Designing an antibody Fv against an antibiotic biosynthesis monooxygenase

The target, an antibiotic biosynthesis monooxygenase from Verrucomicrobiaceae: MISLLITVEVDPTRVDEFIAYITEEAADARTKEPGCRRFEISQSIDTPNHFSLAEAYDDLEALEAHRNTPHFILFKERASNGLILNKTAILGNIIDS

The starting Fv, numbered sequentially along its heavy (H:) and light (L:) chains: VH: EVQLVESGGGLVQPGGSLRLSCAASGFGIRAYPMHWVRQAPGKGLEWVASISFLFAEKSYADSVKGRFTISADTSKNTAYLQMNSLRAEDTAVYYCARDNQNRLDYWGQGTLVTVSS VL: DIQMTQSPSSLSASVGDRVTITCRASQSIGNNLAWYQQKPGKAPKLLIYSASTLQSGVPSRFSGSRSGTDFTLTISSLQPEDFATYYCQQSRGSVWTFGQGTKVEIK

A model of the two together, with the target as the first chain:
């Protein structure tokens, strides 16, 4: 089982727009992808335009399948044109859960 | 030990094509975005392109859009830069670099591309 | 695209001097700024990331700071091995840009 831990900095004037897009994407991932084990979204308490995404997948094949879904492709289109100002990721093996 | 080795540079005529390779070792390119950065002789650094499997994204500098294509083969742990419609101003040393949380922490030695008739 | 305006283009200084190099971003980039050192014939080397965080293995005489869209690299006591060209680089969004560079010469 693998994890993808993402941080996202969003345009501070478009935070509600991002929440709408990412919550729809997360719901689709959890319900439509048999290989998606977790998709949790956190908003920073002190910096409301900063978010964390905690995702987990069965394996790298499941992650690749996620990236080819229509709902992920739609999310990427919606998140274009400056909505996301910065992002980071760590891809890991889950060694304790 | 992280290593990046660029190859595929050489002399090419204007309008020609060339494919650069960046063989990575000591880490997986699936987990780290890869970038190409070039430096014309006697000039500064110019960011060219990036590819991320983490975000399923590719990005390009305006100066190369439509002419250059970044790609990667994770099974070979290698990134590529396909350069088409080459111009004299594309003459540069081309570096590949690893992106670790938005910083280029490891660089290859560079490969020279010369576009001249 | 976000433009990075670096100054000065070059400077000469003596060993032991405090050296300051500046970069200005054309719009807000937060702390998404790195500094690189490049010696002749070599690949660039990362010095500072996130505006002020020192990369592992880099001497403590190097430091970075931010004030709004203005960023500063400081060398507190210039050493002979600090002869190089220095570049800032912004990493906000998907398109990255470098400053034009500052060449530091040791007298």
């Amino acid at each position: 089982m693998i994890s993808l831990l993402i941080t996202v900095e969003v345009d501070p004037t478009r935070v509600d727009e991002f929440i709408a897009y990412i919550t729809e994407e997360a719901a689709d991932a959890r319900t439509k992808e048999p290989g998606c084990r977790r998709f949790e979204i956190s908003q920073s308490i002190d910096t409301p335009n900063h978010f964390s995404l905690a995702e987990a997948y069965d394996d790298l094949e499941a992650l690749e399948a996620h990236r080819n879904t229509p709902h992920f492709i739609l999310f990427k289109e919606r998140a274009s044109n400056g909505l996301i100002l910065n992002k980071t990721a760590i891809l890991g093996n889950i060694i304790d859960s | 030990e992280v290593q990046l080795v660029e190859s595929g540079g050489g002399l090419v005529q204007p309008g020609g094509s060339l494919r650069l390779s960046c063989a990575a070792s000591g880490f997986g390119i699936r987990a780290y975005p890869m970038h190409w950065v070039r430096q014309a002789p006697g000039k500064g650094l110019e960011w060219v392109a990036s590819i991320s499997f983490l975000f399923a994204e590719k990005s390009y500098a305006d100066s190369v859009k439509g002419r250059f294509t970044i790609s990667a083969d994770t099974s070979k742990n290698t990134a590529y830069l396909q350069m088409n419609s080459l111009r004299a101003e594309d003459t540069a040393v081309y570096y590949c670099a690893r992106d670790n949380q938005n910083r280029l922490d490891y660089w290859g030695q560079g490969t020279l591309v010369t576009v001249s008739s | 695209d976000i433009q990075m305006t670096q100054s000065p283009s070059s400077l000469s200084a003596s060993v032991g001097d405090r050296v300051t190099i500046t970069c200005r971003a054309s719009q807000s980039i937060g702390n998404n700024l790195a500094w690189y050192q490049q010696k002749p014939g070599k690949a660039p080397k990362l010095l500072i990331y996130s505006a002020s965080t020192l990369q592992s293995g880099v001497p403590s005489r190097f430091s970075g700071s931010r004030s709004g869209t203005d960023f500063t690299l400081t060398i507190s006591s210039l050493q002979p091995e600090d002869f190089a060209t220095y570049y800032c680089q912004q990493s906000r969004g998907s398109v990255w840009t470098f400053g034009q560079g500052t060449k530091v010469e040791i007298k």

All structures and binding changes here come from computational prediction, not from measurement.

Q: Is L:Asn32Gln predicted to bind worse than the parent, the best design so far?

A: No, they are comparable. In CDR-L1, either amide rests against the target's Asn86 (target residues carry no prefix) and hydrogen-bonds to it, so the extra length seems to matter little. L:Arg92 gains a salt bridge with Glu9, to no clear benefit. The starting design remains the parent.

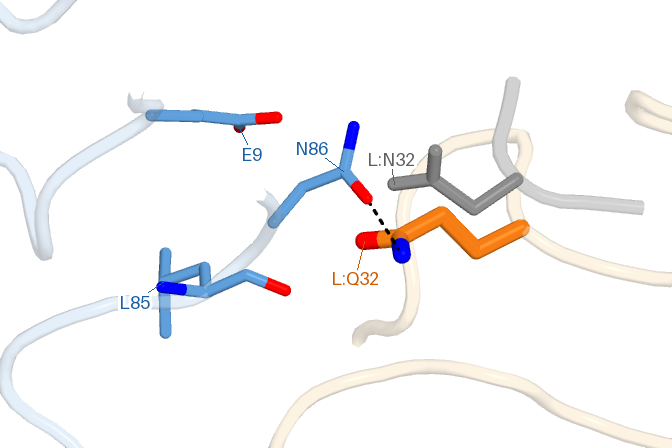
L:Asn32Gln near Glu9, Leu85 and Asn86, with the old side chain gray, the new one orange and target residues blue. Here and below, any dashes link polar atoms that lie close in one sampled model; the discussion ignores those that don't recur across predictions.

Q: Say we engineer H:Glu57Asn into the binder. Is the prediction a gain, a loss or no real change in binding?

A: A loss. The CDR-H2 glutamate forms a salt bridge with Lys87, on a target strand. With asparagine the complex cannot be placed reliably, so its contacts are unknown, but losing the negative charge is a likely cause. Glutamate stays.

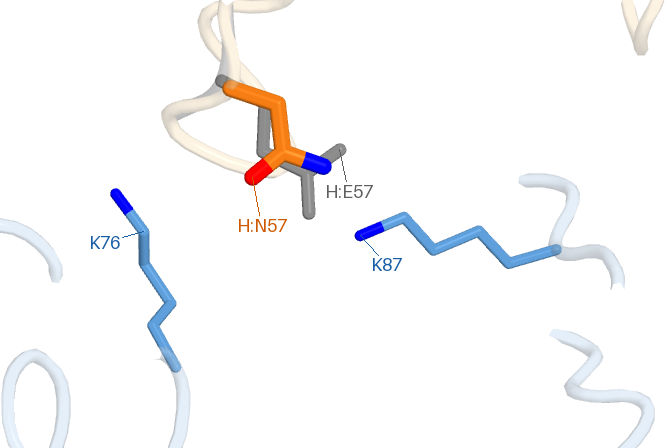
H:Glu57Asn with the target's Lys76 and Lys87.

Q: Which label fits the predicted effect of H:Phe55Leu: beneficial, detrimental or neutral?

A: Detrimental. This CDR-H2 ring lies across Ile6, Lys87, Thr88 and Ala89, all strand residues. The leucine design has no dependable binding geometry. Leucine is also hydrophobic, but is probably too small to cover the same surface, and it is not kept.

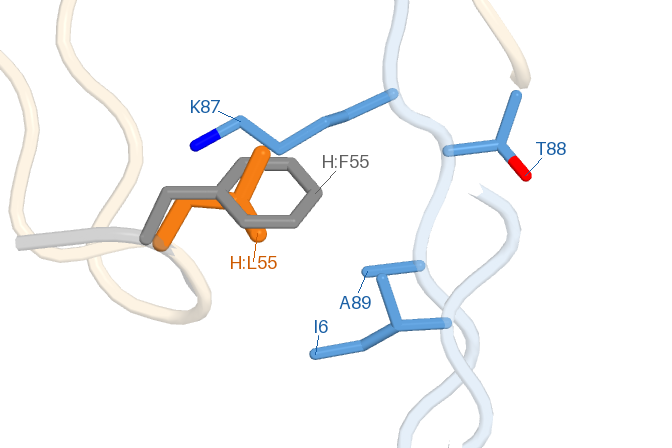
H:Phe55Leu with Ile6, Lys87, Thr88 and Ala89.

Q: Is a design with both H:Arg103Tyr and L:Ser94Asp expected to bind worse than the parent?

A: No, better, and it becomes the parent. Neither position, in CDR-H3 and CDR-L3 respectively, touches the target consistently before or after. The gains are in CDR-H2: H:Phe53 settles against Arg67, the H:Phe55 backbone hydrogen-bonds to Lys76, and H:Glu57 leans on that lysine. The effect may be indirect, and neither substitution can be credited alone.

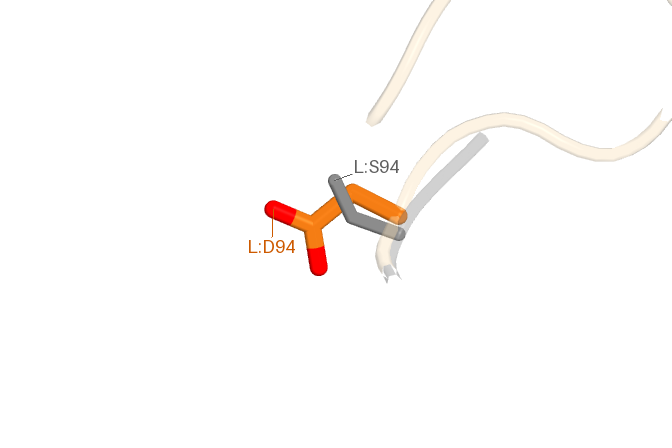
L:Ser94Asp, with no target residue close enough to draw.

Q: Suppose we introduce H:Leu54Ile. Does modelled binding rise, fall or hold steady?

A: It rises, and isoleucine is carried forward. At this CDR-H2 position leucine touches Ala89 and Leu91, whereas isoleucine touches Ala89 and Leu4. Branching nearer the backbone may fit this hydrophobic patch of strands better. The gain comes even though H:Phe55 and H:Glu57 lose their contacts with Lys76.

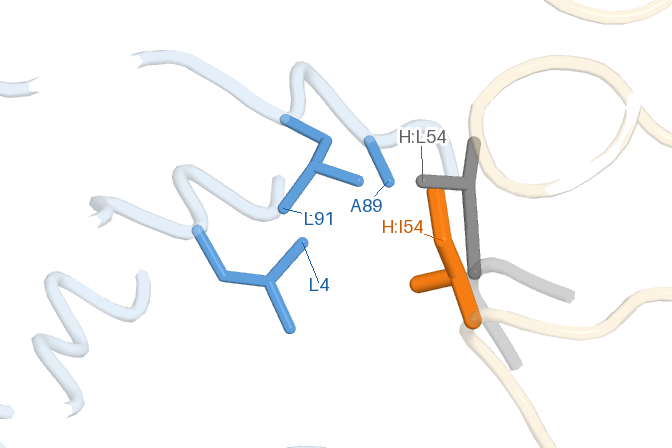
H:Leu54Ile with Leu4, Ala89 and Leu91.

Q: Would you expect H:Glu57Gln together with L:Arg92Ile to be beneficial, detrimental or neutral?

A: Strongly detrimental in the prediction. Glutamine reduces the salt bridge with Lys87 to a hydrogen bond. In CDR-L3, isoleucine keeps the arginine's contact with Leu85 but cannot pair with Glu9. Losing charge pairs on both chains plausibly explains the drop, though the share of each is unknown. The parent stands.

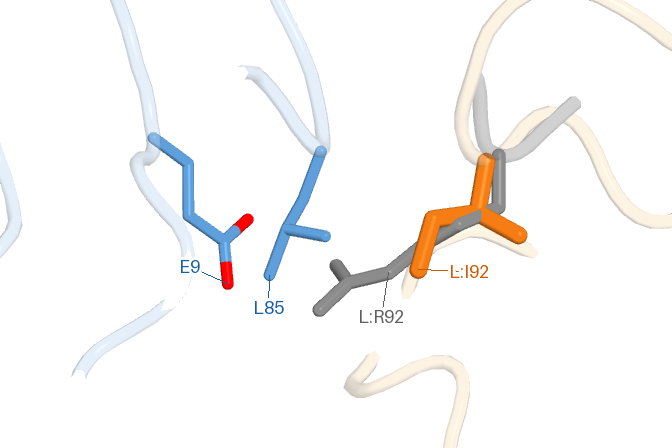
L:Arg92Ile with Glu9 and Leu85.

Q: Does combining H:Arg30Asp with L:Ser91Arg give weaker predicted binding than the parent's?

A: Yes, weaker. The CDR-H1 arginine lies against Leu60, while the short, charged aspartate only grazes Leu60 and Leu91. In CDR-L3, serine just brushes Asn86, and its replacement finds no lasting partner. H:Gln101 and L:Asn32 gain hydrogen bonds, but these do not compensate. Either substitution could be responsible, and both are dropped.

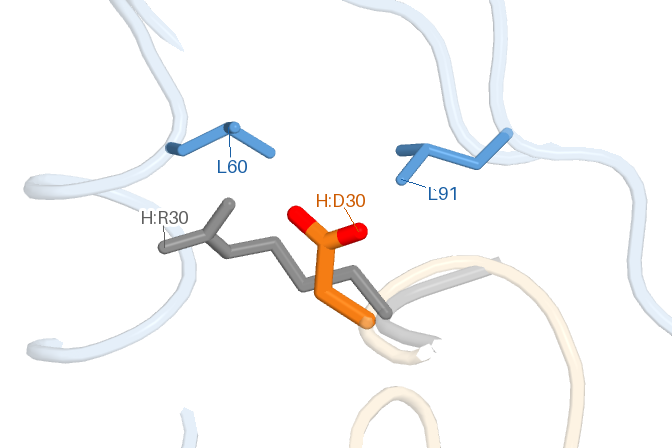
H:Arg30Asp with Leu60 and Leu91.

Q: Say we build in H:Ala56Trp and L:Arg92Met. Gain, loss or no real change in computed binding?

A: A large loss, so neither is kept. The CDR-H2 alanine sits against Arg67, with its backbone hydrogen-bonded to Lys76, both helix residues. Tryptophan contacts Leu63 and Arg67 but loses that bond, and H:Phe53 lets go of Arg67, which suggests crowding. Methionine gives up the Glu9 salt bridge and hardly reaches Leu85, so both sites may contribute.

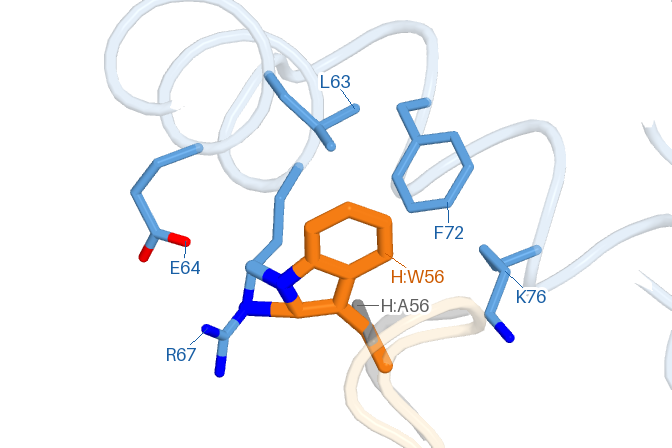
H:Ala56Trp with Leu63, Glu64, Arg67, Phe72 and Lys76.

Q: Choose one label for the modelled effect of H:Ala56Gly: beneficial, detrimental or neutral?

A: Detrimental, and alanine stays. Glycine preserves the backbone bond to Lys76 but has no methyl group to set against Arg67, and L:Arg92 loses its salt bridge with Glu9. The methyl probably fills a small space, and glycine may also loosen the loop.

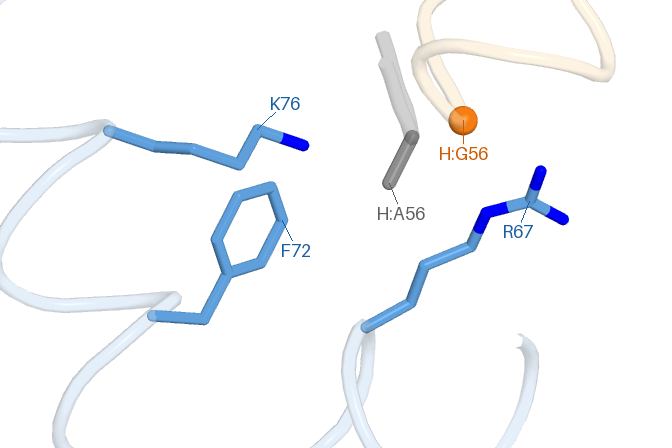
H:Ala56Gly with Arg67, Phe72 and Lys76.

Q: Is the pair H:Ile54Leu and L:Arg92Trp predicted to bind worse than the parent?

A: Yes, far worse, and it is set aside. Leucine trades the contacts with Leu4 and Ala89 for a backbone hydrogen bond to Arg67. Tryptophan covers Leu85 and Asn86 without pairing with Glu9, and neighbouring L:Gly93 loses its backbone bond to Leu85. Undoing the earlier isoleucine gain probably costs something, but the tryptophan may too.

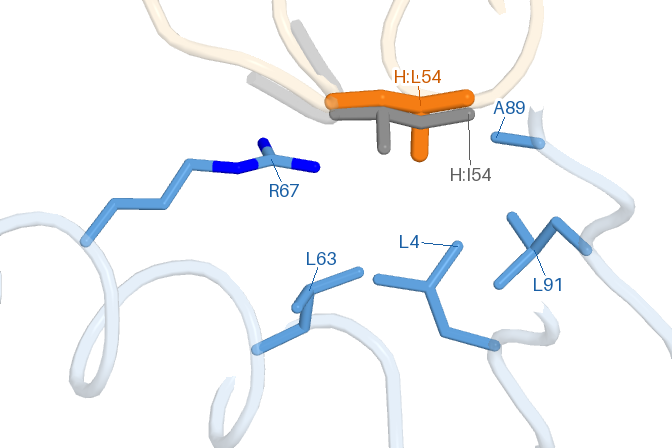
H:Ile54Leu with Leu4, Leu63, Arg67, Ala89 and Leu91.

Q: If we make H:Ala56Gln, does predicted binding improve, decline or stay much the same?

A: It declines, so the parent is unchanged. Glutamine keeps the Arg67 contact and the backbone bond to Lys76, and also rests against that lysine. These contacts do not explain the loss. Since glycine also fares worse, the site may suit a side chain of about alanine's size.

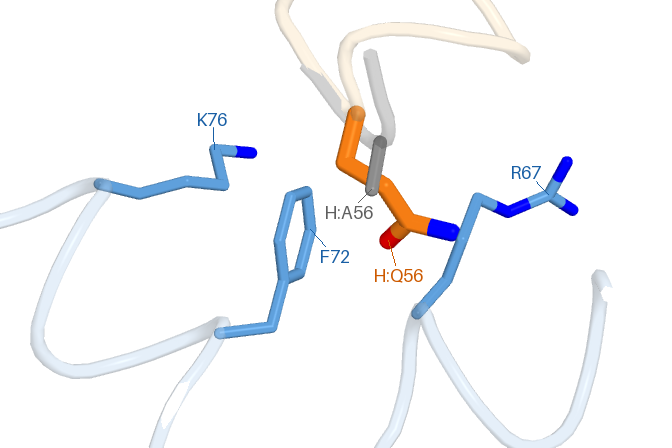
H:Ala56Gln with Arg67, Phe72 and Lys76.

Q: Is L:Arg92Tyr computed to be beneficial, detrimental or neutral?

A: Beneficial, and this design becomes the parent. Arginine offers a salt bridge with Glu9 and contact with Leu85. Tyrosine instead hydrogen-bonds to Glu9 and lies against both Glu9 and Asn86, so a ring with a polar tip seems to suit these strands. The L:Gly93 backbone now bonds to Asn86 as H:Asn102 releases it, H:Gln101 meets Ile90, and H:Phe55 regains its backbone bond to Lys76.

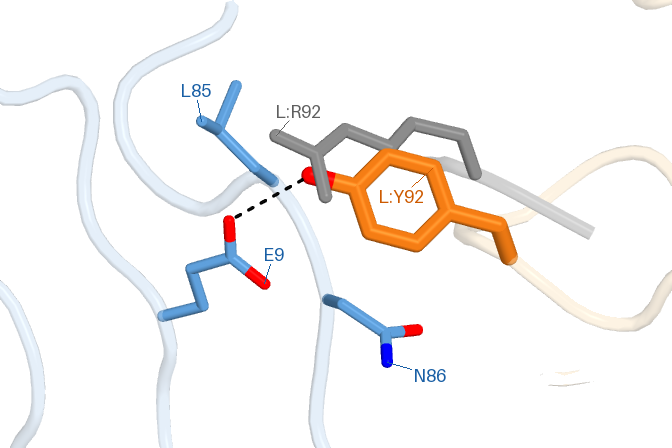
L:Arg92Tyr with Glu9, Leu85 and Asn86.

Q: Should L:Gly93Asp bind worse than the parent, going by the prediction?

A: Yes, much worse. The CDR-L3 glycine hydrogen-bonds to Asn86 through its backbone. Aspartate loses that bond and only skims Leu85, although the L:Tyr92 backbone picks up a bond to Asn86. The loop may need glycine's small size or flexibility to lie this close, and glycine is retained.

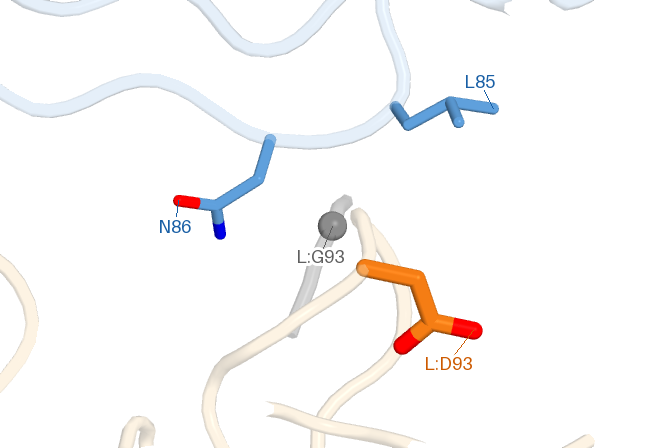
L:Gly93Asp with Leu85 and Asn86.

Q: Say we put H:Phe53His into the binder. Is a gain, a loss or no real change in binding expected?

A: No real change. In CDR-H2, both rings rest on Arg67, and both residues bond to it through the backbone. Histidine adds side-chain hydrogen bonds to Glu64 and Arg67, but these may only repay the cost of taking polar groups out of water. The parent keeps phenylalanine.

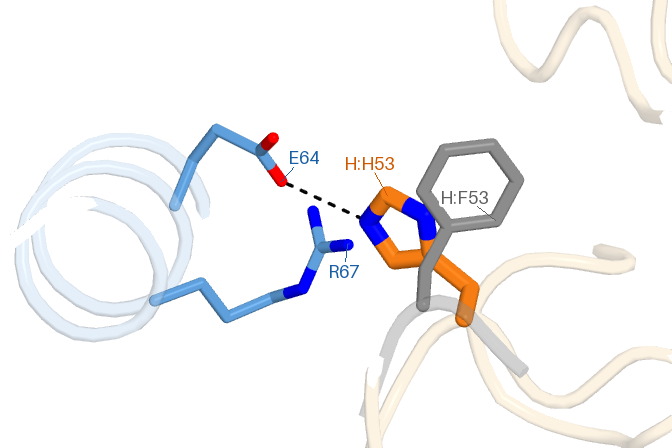
H:Phe53His with Glu64 and Arg67.

Q: How would you label the predicted effect of H:Ala56Tyr with L:Tyr92Trp: beneficial, detrimental or neutral?

A: Severely detrimental, and both are discarded. In this parent H:Ala56 touches Phe72. Tyrosine meets Arg67 instead, keeping the backbone bond to Lys76, while H:Phe53 no longer rests on Arg67 and H:Ile54 leaves Leu4. Tryptophan spreads over Glu9, Leu85 and Asn86 but lacks the hydrogen bond to Glu9. Crowding in CDR-H2 and that missing bond are both plausible causes.

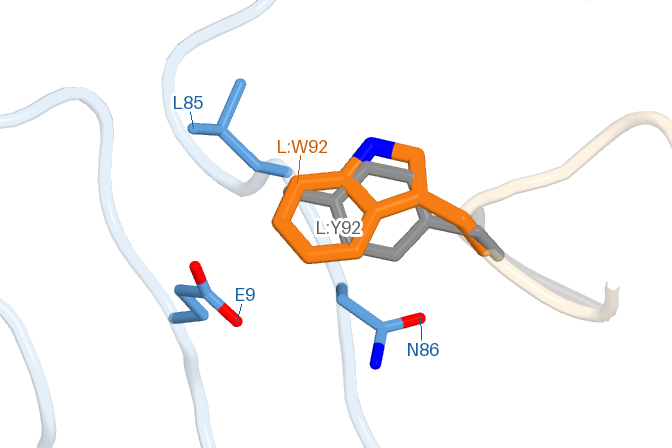
L:Tyr92Trp with Glu9, Leu85 and Asn86.

Q: Is the H:Ile54Gln design modelled as a weaker binder than the parent?

A: Yes, far weaker. Glutamine touches Leu4 and Ala89 just as isoleucine does, so the contacts alone do not explain it. A polar amide is probably costly to bury against these hydrocarbon side chains. Isoleucine remains.

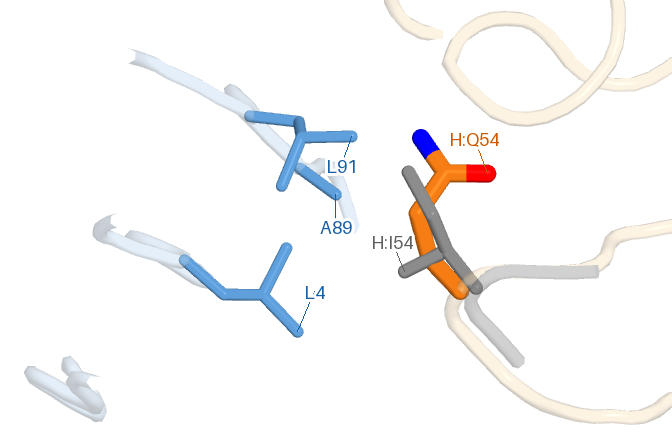
H:Ile54Gln with Leu4, Ala89 and Leu91.

Q: Suppose we make H:Glu57Asp. Gain, loss or no real change in predicted binding?

A: No real change, and glutamate stays. In this parent it forms salt bridges with Lys76 and Lys87, while the shorter aspartate pairs only with Lys87. Given the earlier loss with similarly sized asparagine, a negative charge facing Lys87 appears to matter more than reach.

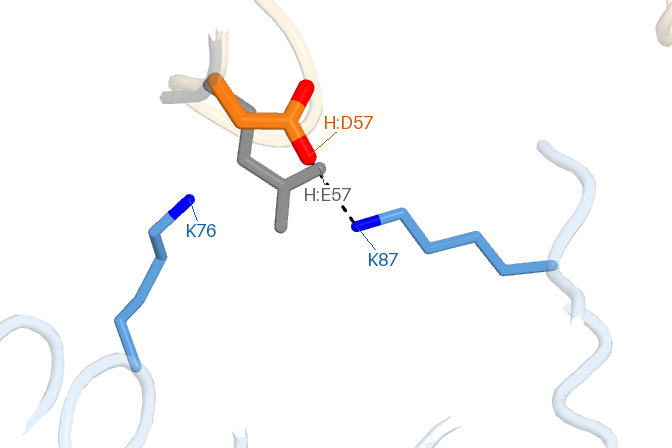
H:Glu57Asp with Lys76 and Lys87.

Q: Is the computed effect of H:Glu57Leu plus L:Tyr92Phe beneficial, detrimental or neutral?

A: Heavily detrimental, and the parent is retained. Leucine removes the charge that pairs with Lys76 and Lys87, and phenylalanine removes the hydroxyl available to Glu9. The design cannot be positioned on the target with any certainty, so the new contacts are unknown and the blame cannot be divided.

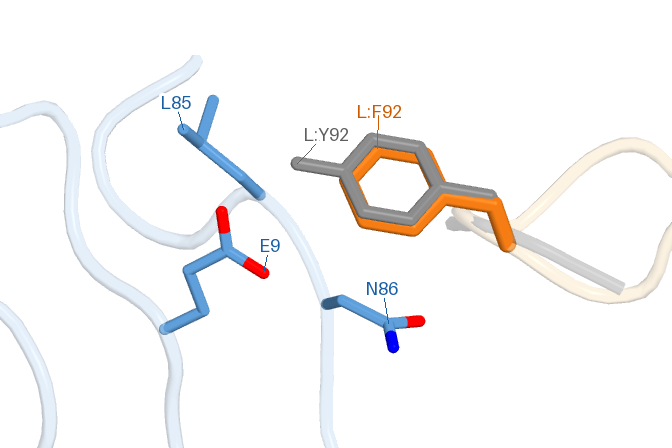
L:Tyr92Phe laid onto the parent's pose, with Glu9, Leu85 and Asn86.

The best design overall carries H:Leu54Ile, H:Arg103Tyr, L:Arg92Tyr and L:Ser94Asp. It is predicted to bind far better than the starting Fv, with a confidently modelled interface.

Its sequence: VH: EVQLVESGGGLVQPGGSLRLSCAASGFGIRAYPMHWVRQAPGKGLEWVASISFIFAEKSYADSVKGRFTISADTSKNTAYLQMNSLRAEDTAVYYCARDNQNYLDYWGQGTLVTVSS VL: DIQMTQSPSSLSASVGDRVTITCRASQSIGNNLAWYQQKPGKAPKLLIYSASTLQSGVPSRFSGSRSGTDFTLTISSLQPEDFATYYCQQSYGDVWTFGQGTKVEIK

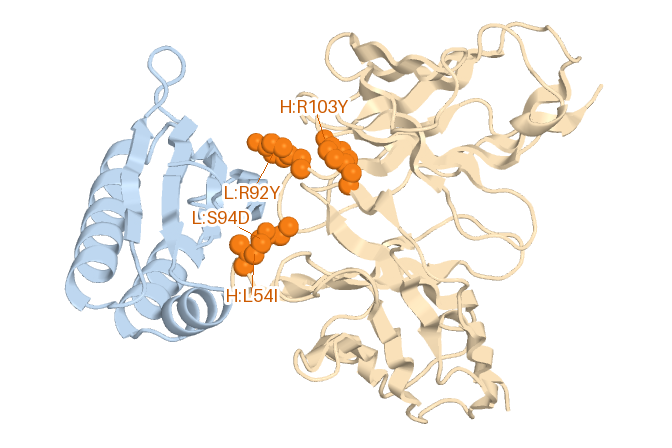
The final complex, with the target pale blue, the binder pale orange and side chains that differ from the start as orange spheres.

Q: What does this target want from a binder?

A: The predictions favor a closely fitted CDR-H2 spanning the target's strands and helices. That means isoleucine at H:54 against Leu4 and Ala89, phenylalanine at H:55 over Ile6, Lys87 and Ala89, alanine at H:56 beside Phe72 and Lys76, and either acidic residue at H:57 facing Lys87. At H:53, phenylalanine and histidine serve about equally against Arg67.

In CDR-L3 they favor tyrosine at L:92, bonded to Glu9, and glycine at L:93, with its backbone against Asn86. H:Gln101 and H:Asn102 add contacts with Ile90 and the Lys87 backbone, though neither is varied here. H:Tyr103 and L:Asp94 help as a pair without steadily touching the target.

The predictions argue against a polar side chain at H:54, leucine at H:55, shrinking or enlarging H:56, neutralizing H:57 and placing aspartate at L:93. Isoleucine, methionine, tryptophan and phenylalanine at L:92 appear only in designs that fare far worse, but always alongside another substitution, so that warning is less certain.